Client: My target is a DUF3562 domain-containing protein from Nocardioides iriomotensis: MTLASQVAPDEETRVADVRARLRERFPDLDEDLITRAVDEAHRALDGASVRDFVPILVEKRARDVLLEHSRQ

My starting antibody Fv is: VH: EVQLQQSGPELVKPGASVKVSCKASGYDFTIYYIYWVKQNHGESLEWIAYIDPVSGSIFYNQKFQGKATVTLDKSSSTAFMHLNSLTSEDSAVYYCARDAYVPGFWGQGTLVTVSA VL: QAVVTQESALTTSPGETVTLTCRSSTGAITTDNDANWVQEKPDHLFSGLIGVRNIRAPGVPARFSGSLTGDKAVLTITGAQTEDEAIYFCALEYQGQWVFGGGTKLTVL

Predicted structure:
């Protein structure tokens, strides 16, 4: 572990982690779909003044989009 | 201080409808999901739905599709749940809850009694 | 439809460690189930304890911890207090559908 990796991750790093987790959870969905779902969820929160929970809310919103695509 | 203040108890006849309100205060209403939960006669809990105030997207328990409709009004920081075609099986306490690390803060509950 | 099973009742004493379990009828509980723990105190006073990734909700005492152990989700109260007497529900997520367990009544004597 480098010294830099001991610093709390910034929002962009935490959102990248969200993409990785959703790829693992939805292995049969297209990676472009996962990326779009995460990016759209993230942009929808651009106006939020409190940023600490943004990556959690991004993950929940993106997951919900992906669940709708996988429901057949 | 985070508060979810729900509307008062409802006594209604079978076939009627009710609308339960949940007024939020003490936080930014526009960024946290609102969940709705049914407590059957002081015992079991059932999840009904959640709504994302950012996008307006709604996710229903399949059991409650057609029975429950959830909405929100951002200007008043209020979430609503409408229950239609009520029967005695719908008699319960209904809760709203804010989703911060699911679930976080809960309303005080709204008693709905369906009696012939 | 998944069934989520909890002990109906447990008794402990102040200062003791107690574990509450949550089991899924579909098999082992994983991180994809987003196990949650909710406390109901008298007069329908509900509060969330443990959420996503076993994170304690803000203001929840450190004696409460969640984990996945074996095939089940577990809530551990390390050093139980008399105010911990309550009903504890777990909730599991299955592909966007949430299911509550039947709740465990914890008595602290």
């Amino acid at each position: 572990m480098t010294l830099a990796s001991q610093v709390a991750p910034d929002e962009e790093t935490r959102v990248a982690d969200v993409r990785a987790r959703l790829r693992e959870r939805f292995p049969d969905l297209d990676e472009d779909l996962i990326t779009r779902a995460v990016d759209e969820a993230h942009r929808a929160l651009d106006g939020a003044s409190v940023r600490d929970f943004v990556p959690i809310l991004v993950e929940k919103r993106a997951r919900d989009v992906l669940l709708e695509h996988s429901r057949q | 201080e985070v508060q979810l203040q729900q509307s008062g108890p409802e006594l209604v006849k079978p076939g009627a409808s009710v609308k339960v309100s949940c007024k939020a205060s003490g936080y930014d209403f526009t960024i946290y999901y609102i969940y709705w939960v049914k407590q059957n006669h002081g015992e079991s809990l059932e999840w009904i739905a959640y709504i994302d105030p950012v996008s307006g997207s709604i996710f229903y328990n399949q059991k409650f599709q057609g029975k429950a409709t959830v909405t929100l009004d951002k200007s008043s920081s209020t979430a609503f749940m409408h229950l239609n075609s009520l029967t005695s099986e719908d008699s319960a306490v209904y809760y709203c809850a804010r989703d911060a690390y699911v679930p976080g803060f809960w309303g005080q509950g709204t008693l709905v009694t369906v009696s012939a | 439809q998944a069934v989520v099973t909890q002990e109906s009742a447990l008794t402990t004493s102040p200062g003791e460690t107690v574990t509450l379990t949550c089991r899924s009828s579909t098999g082992a509980i994983t991180t994809d189930n987003d196990a949650n723990w909710v406390q109901e105190k008298p007069d329908h006073l509900f509060s969330g304890l443990i959420g996503v990734r076993n994170i304690r909700a803000p203001g929840v005492p450190a004696r409460f911890s969640g984990s996945l152990t074996g095939d089940k989700a577990v809530l551990t109260i390390t050093g139980a207090q008399t105010e911990d007497e309550a009903i504890y529900f777990c909730a599991l997520e299955y592909q966007g559908q949430w299911v509550f367990g039947g709740g465990t009544k914890l008595t602290v004597l």

How does it sit?

Consultant: It lies across a mostly helical surface. Numbering runs sequentially along each chain; I mark binder residues VH or VL and leave the target's unmarked. VH Y32 and VH Y101 touch F53, while VH Y33 rests against K60 and R61. Salt bridges join VH D52 to R61, VH D99 to K60, and VL D34 to R63. All structures and outcomes here come from computation, not measurement.

Client: Does VH V54Q/VL G96Q weaken or strengthen association with the target?

Consultant: It is predicted to strengthen it, becoming the running best. VH 54 trades contact with R61 for packing and a backbone hydrogen bond at A44. VL 96, which only grazed the target, now hydrogen-bonds to D64, E68 and R71, as an amide can both donate and accept. Either mutation could be responsible.

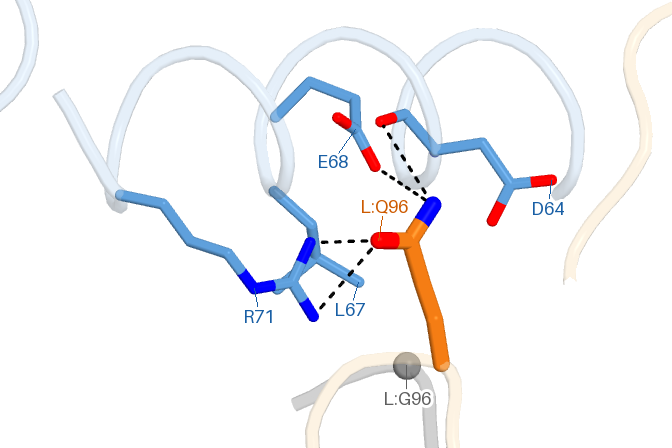
VL G96Q beside D64, L67, E68 and R71, with the old side chain gray, the new one orange and target residues blue. The close-ups each come from a single predicted structure, whose polar contacts are dashed; some don't hold up in repeat predictions, and the text doesn't count them.

Client: Can VL D32G/Q95L out-bind the running best?

Consultant: No, it falls short in the prediction. Glycine keeps only a backbone hydrogen bond to R25, without aspartate's salt bridge. Leucine retains the backbone bond to R71 but leaves L67. Both losses may matter.

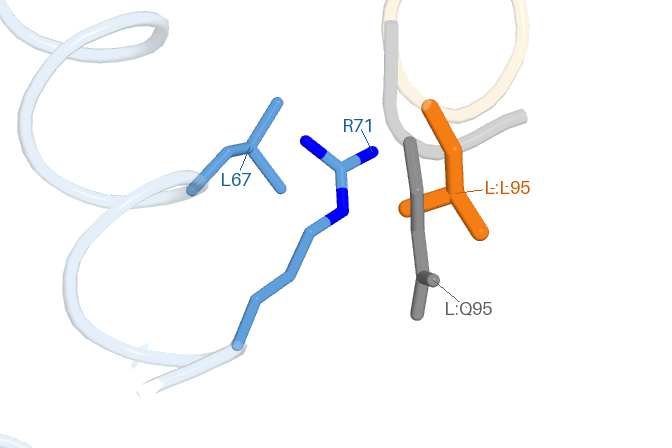
VL Q95L near L67 and R71.

Client: What does VH Y33V do to complex formation?

Consultant: It is predicted to disfavour it strongly. Tyrosine's ring packs against K60 and R61 while its hydroxyl bonds to D64. Valine makes no lasting contact, presumably being too short.

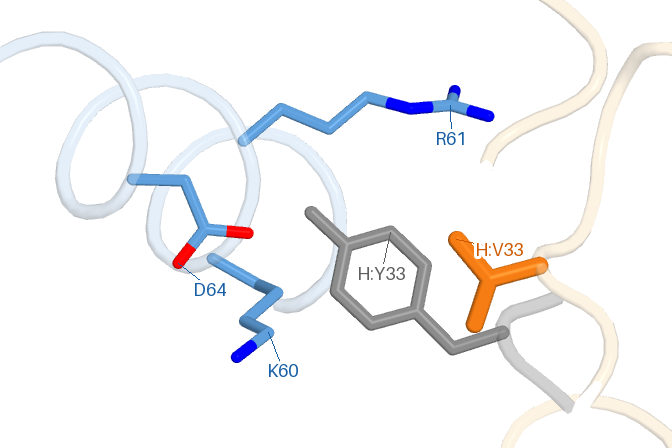
VH Y33V near K60, R61 and D64.

Client: Does VL D32P/P58V make this a weaker binder?

Consultant: Yes, much weaker, as modelled. Proline loses R25, and the neighbouring VL D34 loses its bridge to R63, while the valine merely brushes F53. Proline may distort this acidic loop, though it isn't tested alone.

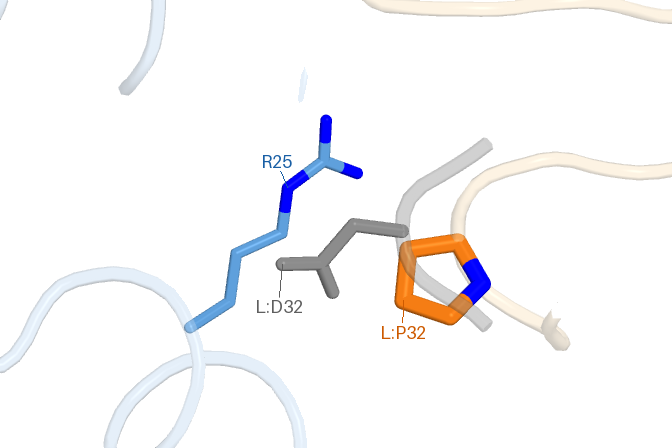
VL D32P near R25.

Client: Does VH Y32F/Q54I weaken or strengthen association?

Consultant: It strengthens predicted association and is carried forward. VH 32, touching only L57 in the running best, now packs against F53 too. Isoleucine gives up the hydrogen bond to A44 but contacts A44, L45 and R61. Together they suggest this patch suits hydrophobic side chains.

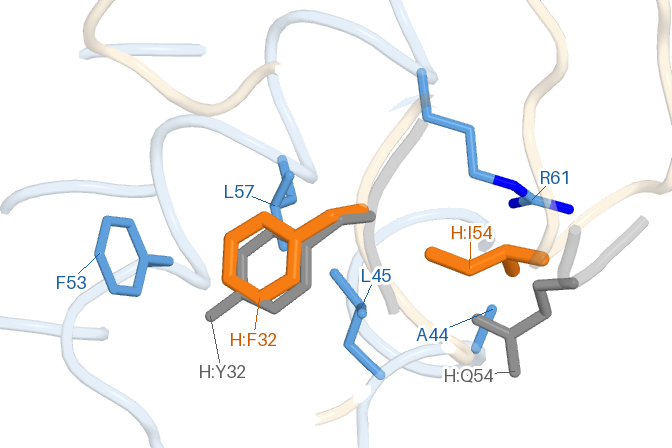
VH Q54I/Y32F among A44, L45, F53, L57 and R61.

Client: Can VL D32T/V52L/R53P beat the running best?

Consultant: No, it is computed to fall far short. Threonine touches R25 without a salt bridge, leucine meets I56 as valine did, and proline drops the bridge to E59. Lost charge pairing or a strained loop could explain it.

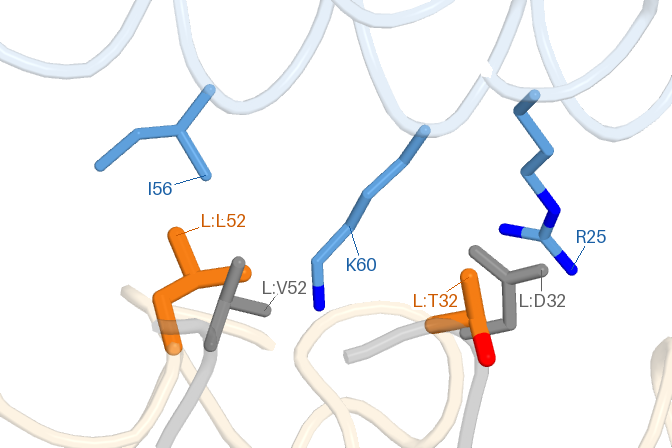
VL D32T/V52L near R25, I56 and K60.

Client: How does VH F32V affect complex formation?

Consultant: Complex formation is predicted to be disfavoured. Valine loses both F53 and L57, so being hydrophobic seems insufficient without a ring's reach.

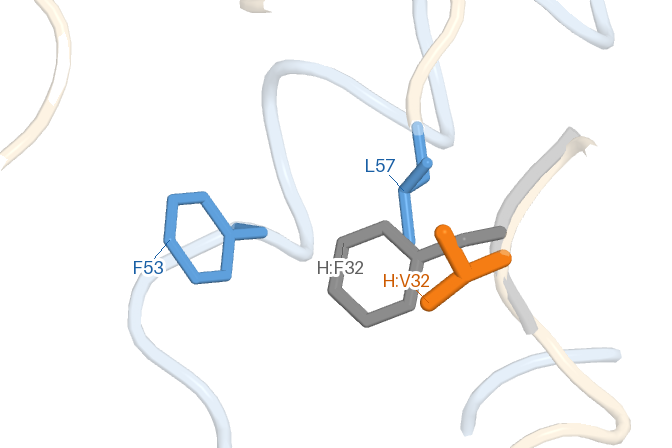
VH F32V near F53 and L57.

Client: Does VH S55D/VL Q95R weaken binding?

Consultant: Yes, greatly, by prediction. VH 55 has no stable contact either way. Arginine keeps the backbone bond to R71 and adds L67, while VH Y101 loses F53 and VL V52 loses I56. Positive charge near R71 may be unwelcome, but the contacts don't settle the cause.

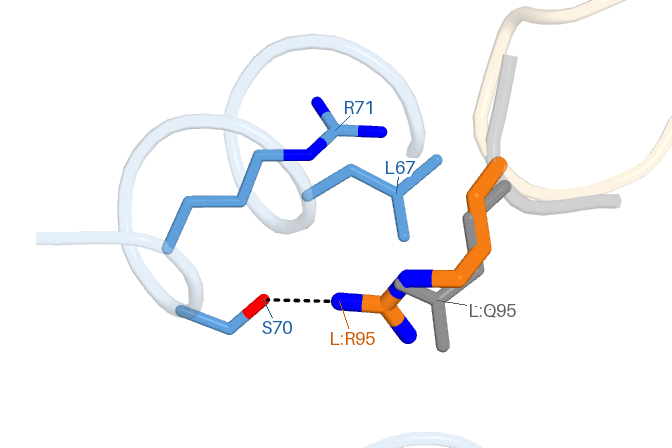
VL Q95R near L67, S70 and R71.

Client: Does VH D52Q weaken or strengthen association?

Consultant: It weakens it sharply in the model. Glutamine still touches R61 but cannot form the salt bridge, and nearby packing on L45 and L57 loosens. The negative charge appears to anchor this region.

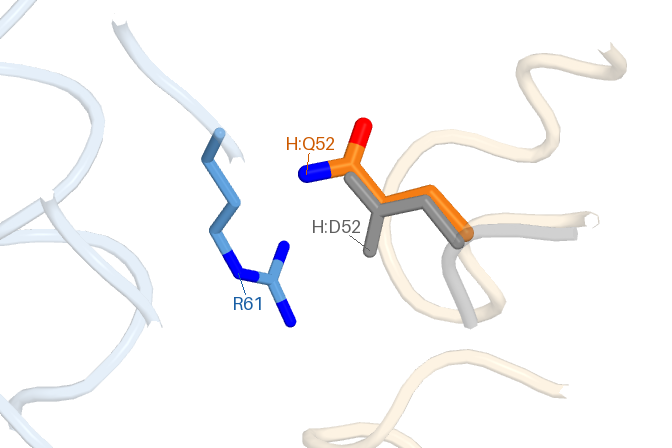
VH D52Q beside R61.

Client: Can VH F32W/D99W out-bind the running best?

Consultant: No, it is a predicted tie, so the running best stays. VH W32 holds F53 but not L57, and VH W99 loses the bridge to K60. VL E93 and VH Y50 engage K60 instead, perhaps compensating.

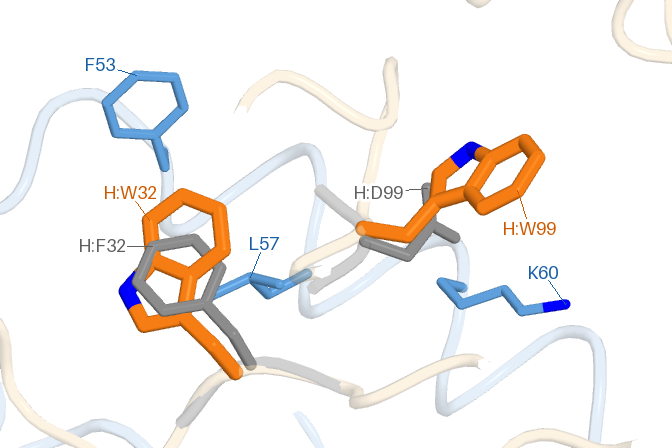
VH F32W/D99W near F53, L57 and K60.

Client: What happens to complex formation with VH D99G/VL D34E?

Consultant: It is predicted to be disfavoured. Glycine abandons K60, while the longer glutamate bridges R25 as well as R63. Some packing on F53, I56 and R25 disappears. Unlike in the previous candidate, no replacement bridge to K60 forms, which may contribute.

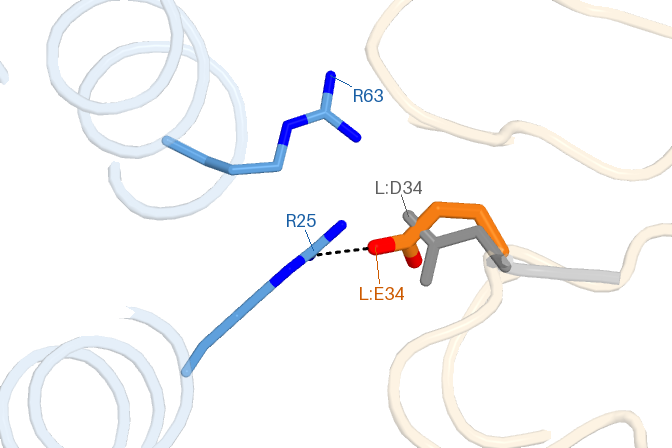
VL D34E near R25 and R63.

Client: Does VH D28E make a weaker binder?

Consultant: No, a stronger one by prediction, and it becomes the running best. Aspartate only skims A48. Glutamate packs against it and hydrogen-bonds to the side chain and backbone of S49. The extra carbon apparently brings this target loop within reach.

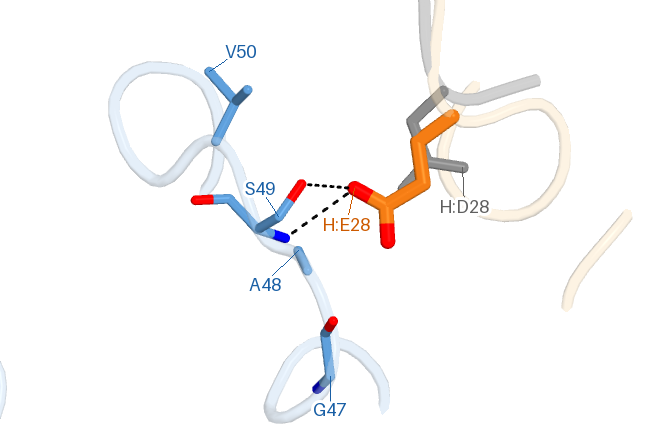
VH D28E beside G47, A48, S49 and V50.

Client: Does VL D34W weaken or strengthen association?

Consultant: Neither, as computed, so it isn't kept. The bridge to R63 gives way to packing along E59, K60 and R63. A broad ring against these long side chains seems to repay the lost charge.

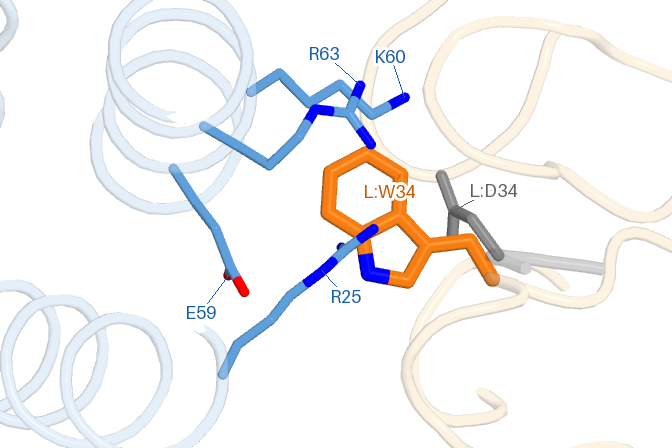
VL D34W near R25, E59, K60 and R63.

Client: Can VH I34M/G104E/VL Q95N out-bind the running best?

Consultant: Yes, it is predicted to, and all three are carried forward. Asparagine keeps the backbone bond to R71 and adds packing on L67. Neither VH position has a persistent target contact before or after, so any effect there is probably indirect. The contacts can't apportion the gain.

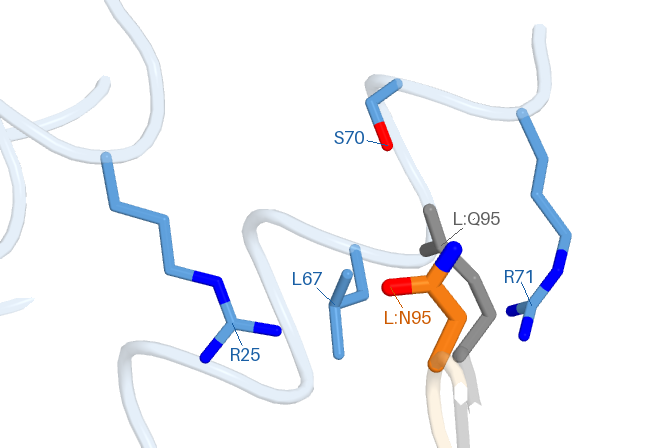
VL Q95N near R25, L67, S70 and R71.

Client: How does complex formation fare with VH A100W/VL D34W?

Consultant: It is predicted to be disfavoured. VH W100 keeps F53 and the backbone bond to K60 and adds I56, but VH Y101 loses F53. VL W34 again swaps its bridge for packing. Since that mutation alone tied earlier, crowding at VH 100 is the likelier cause.

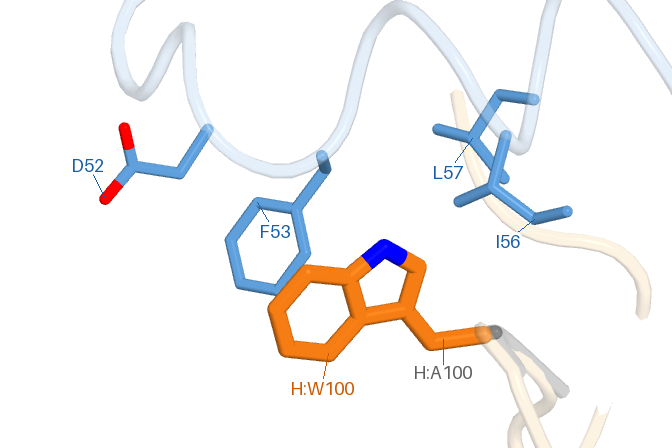
VH A100W near the target's D52, F53, I56 and L57.

Client: Does VL R53Y/Q96N make a weaker binder?

Consultant: No, predicted binding is about unchanged, and the running best stands. Tyrosine loses the E59 bridge but removes a positive charge from beside R21. The shorter asparagine keeps L67 and R71 but loses its bonds to D64 and E68. Relieved repulsion might offset these losses.

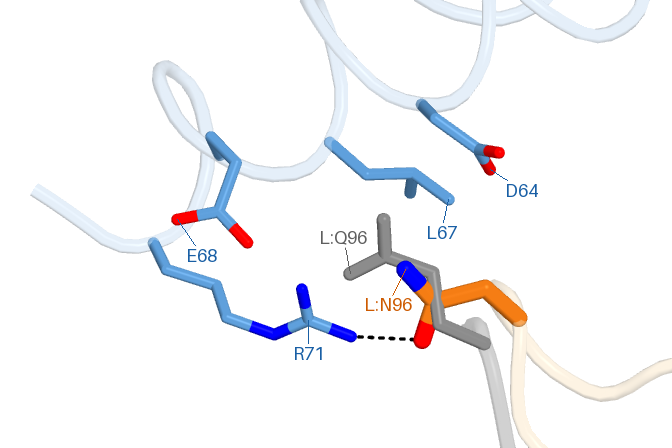
VL Q96N near D64, L67, E68 and R71.

Client: Which design is best overall?

Consultant: The one carrying VH D28E/Y32F/I34M/V54I/G104E and VL Q95N/G96Q. It is predicted to bind far better than the start, with a confidently modelled interface.

Its sequence is: VH: EVQLQQSGPELVKPGASVKVSCKASGYEFTIFYMYWVKQNHGESLEWIAYIDPISGSIFYNQKFQGKATVTLDKSSSTAFMHLNSLTSEDSAVYYCARDAYVPEFWGQGTLVTVSA VL: QAVVTQESALTTSPGETVTLTCRSSTGAITTDNDANWVQEKPDHLFSGLIGVRNIRAPGVPARFSGSLTGDKAVLTITGAQTEDEAIYFCALEYNQQWVFGGGTKLTVL

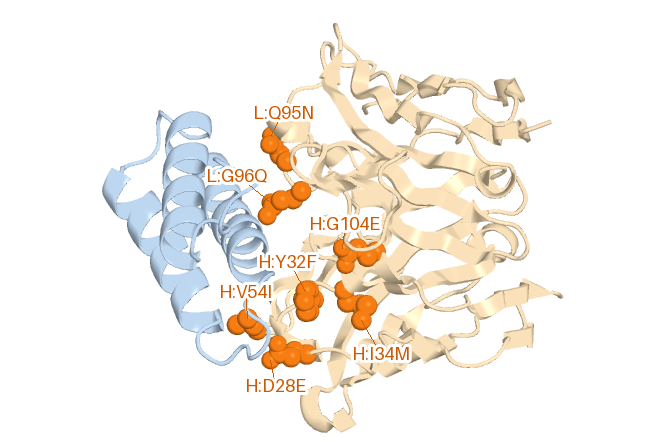
The whole final complex, with the target pale blue, the binder pale orange and side chains that differ from the start as orange spheres.

Client: What does this target want from a binder?

Consultant: The predictions most clearly favour tyrosine at VH 33 against K60, R61 and D64, aspartate at VH 52 for R61, an aromatic ring at VH 32 for F53, and glutamate at VH 28 to reach S49. On evidence from combined mutations, they also favour isoleucine at VH 54 by A44 and L45, aspartate at VL 32 for R25, and amides at VL 95 and 96 by L67 and R71. VL 34 accepts either aspartate or tryptophan.

They argue against shrinking the VH 32 and 33 rings or neutralising VH 52 and, less certainly, against bulk at VH 100, arginine at VL 95, and proline at VL 32 or 53.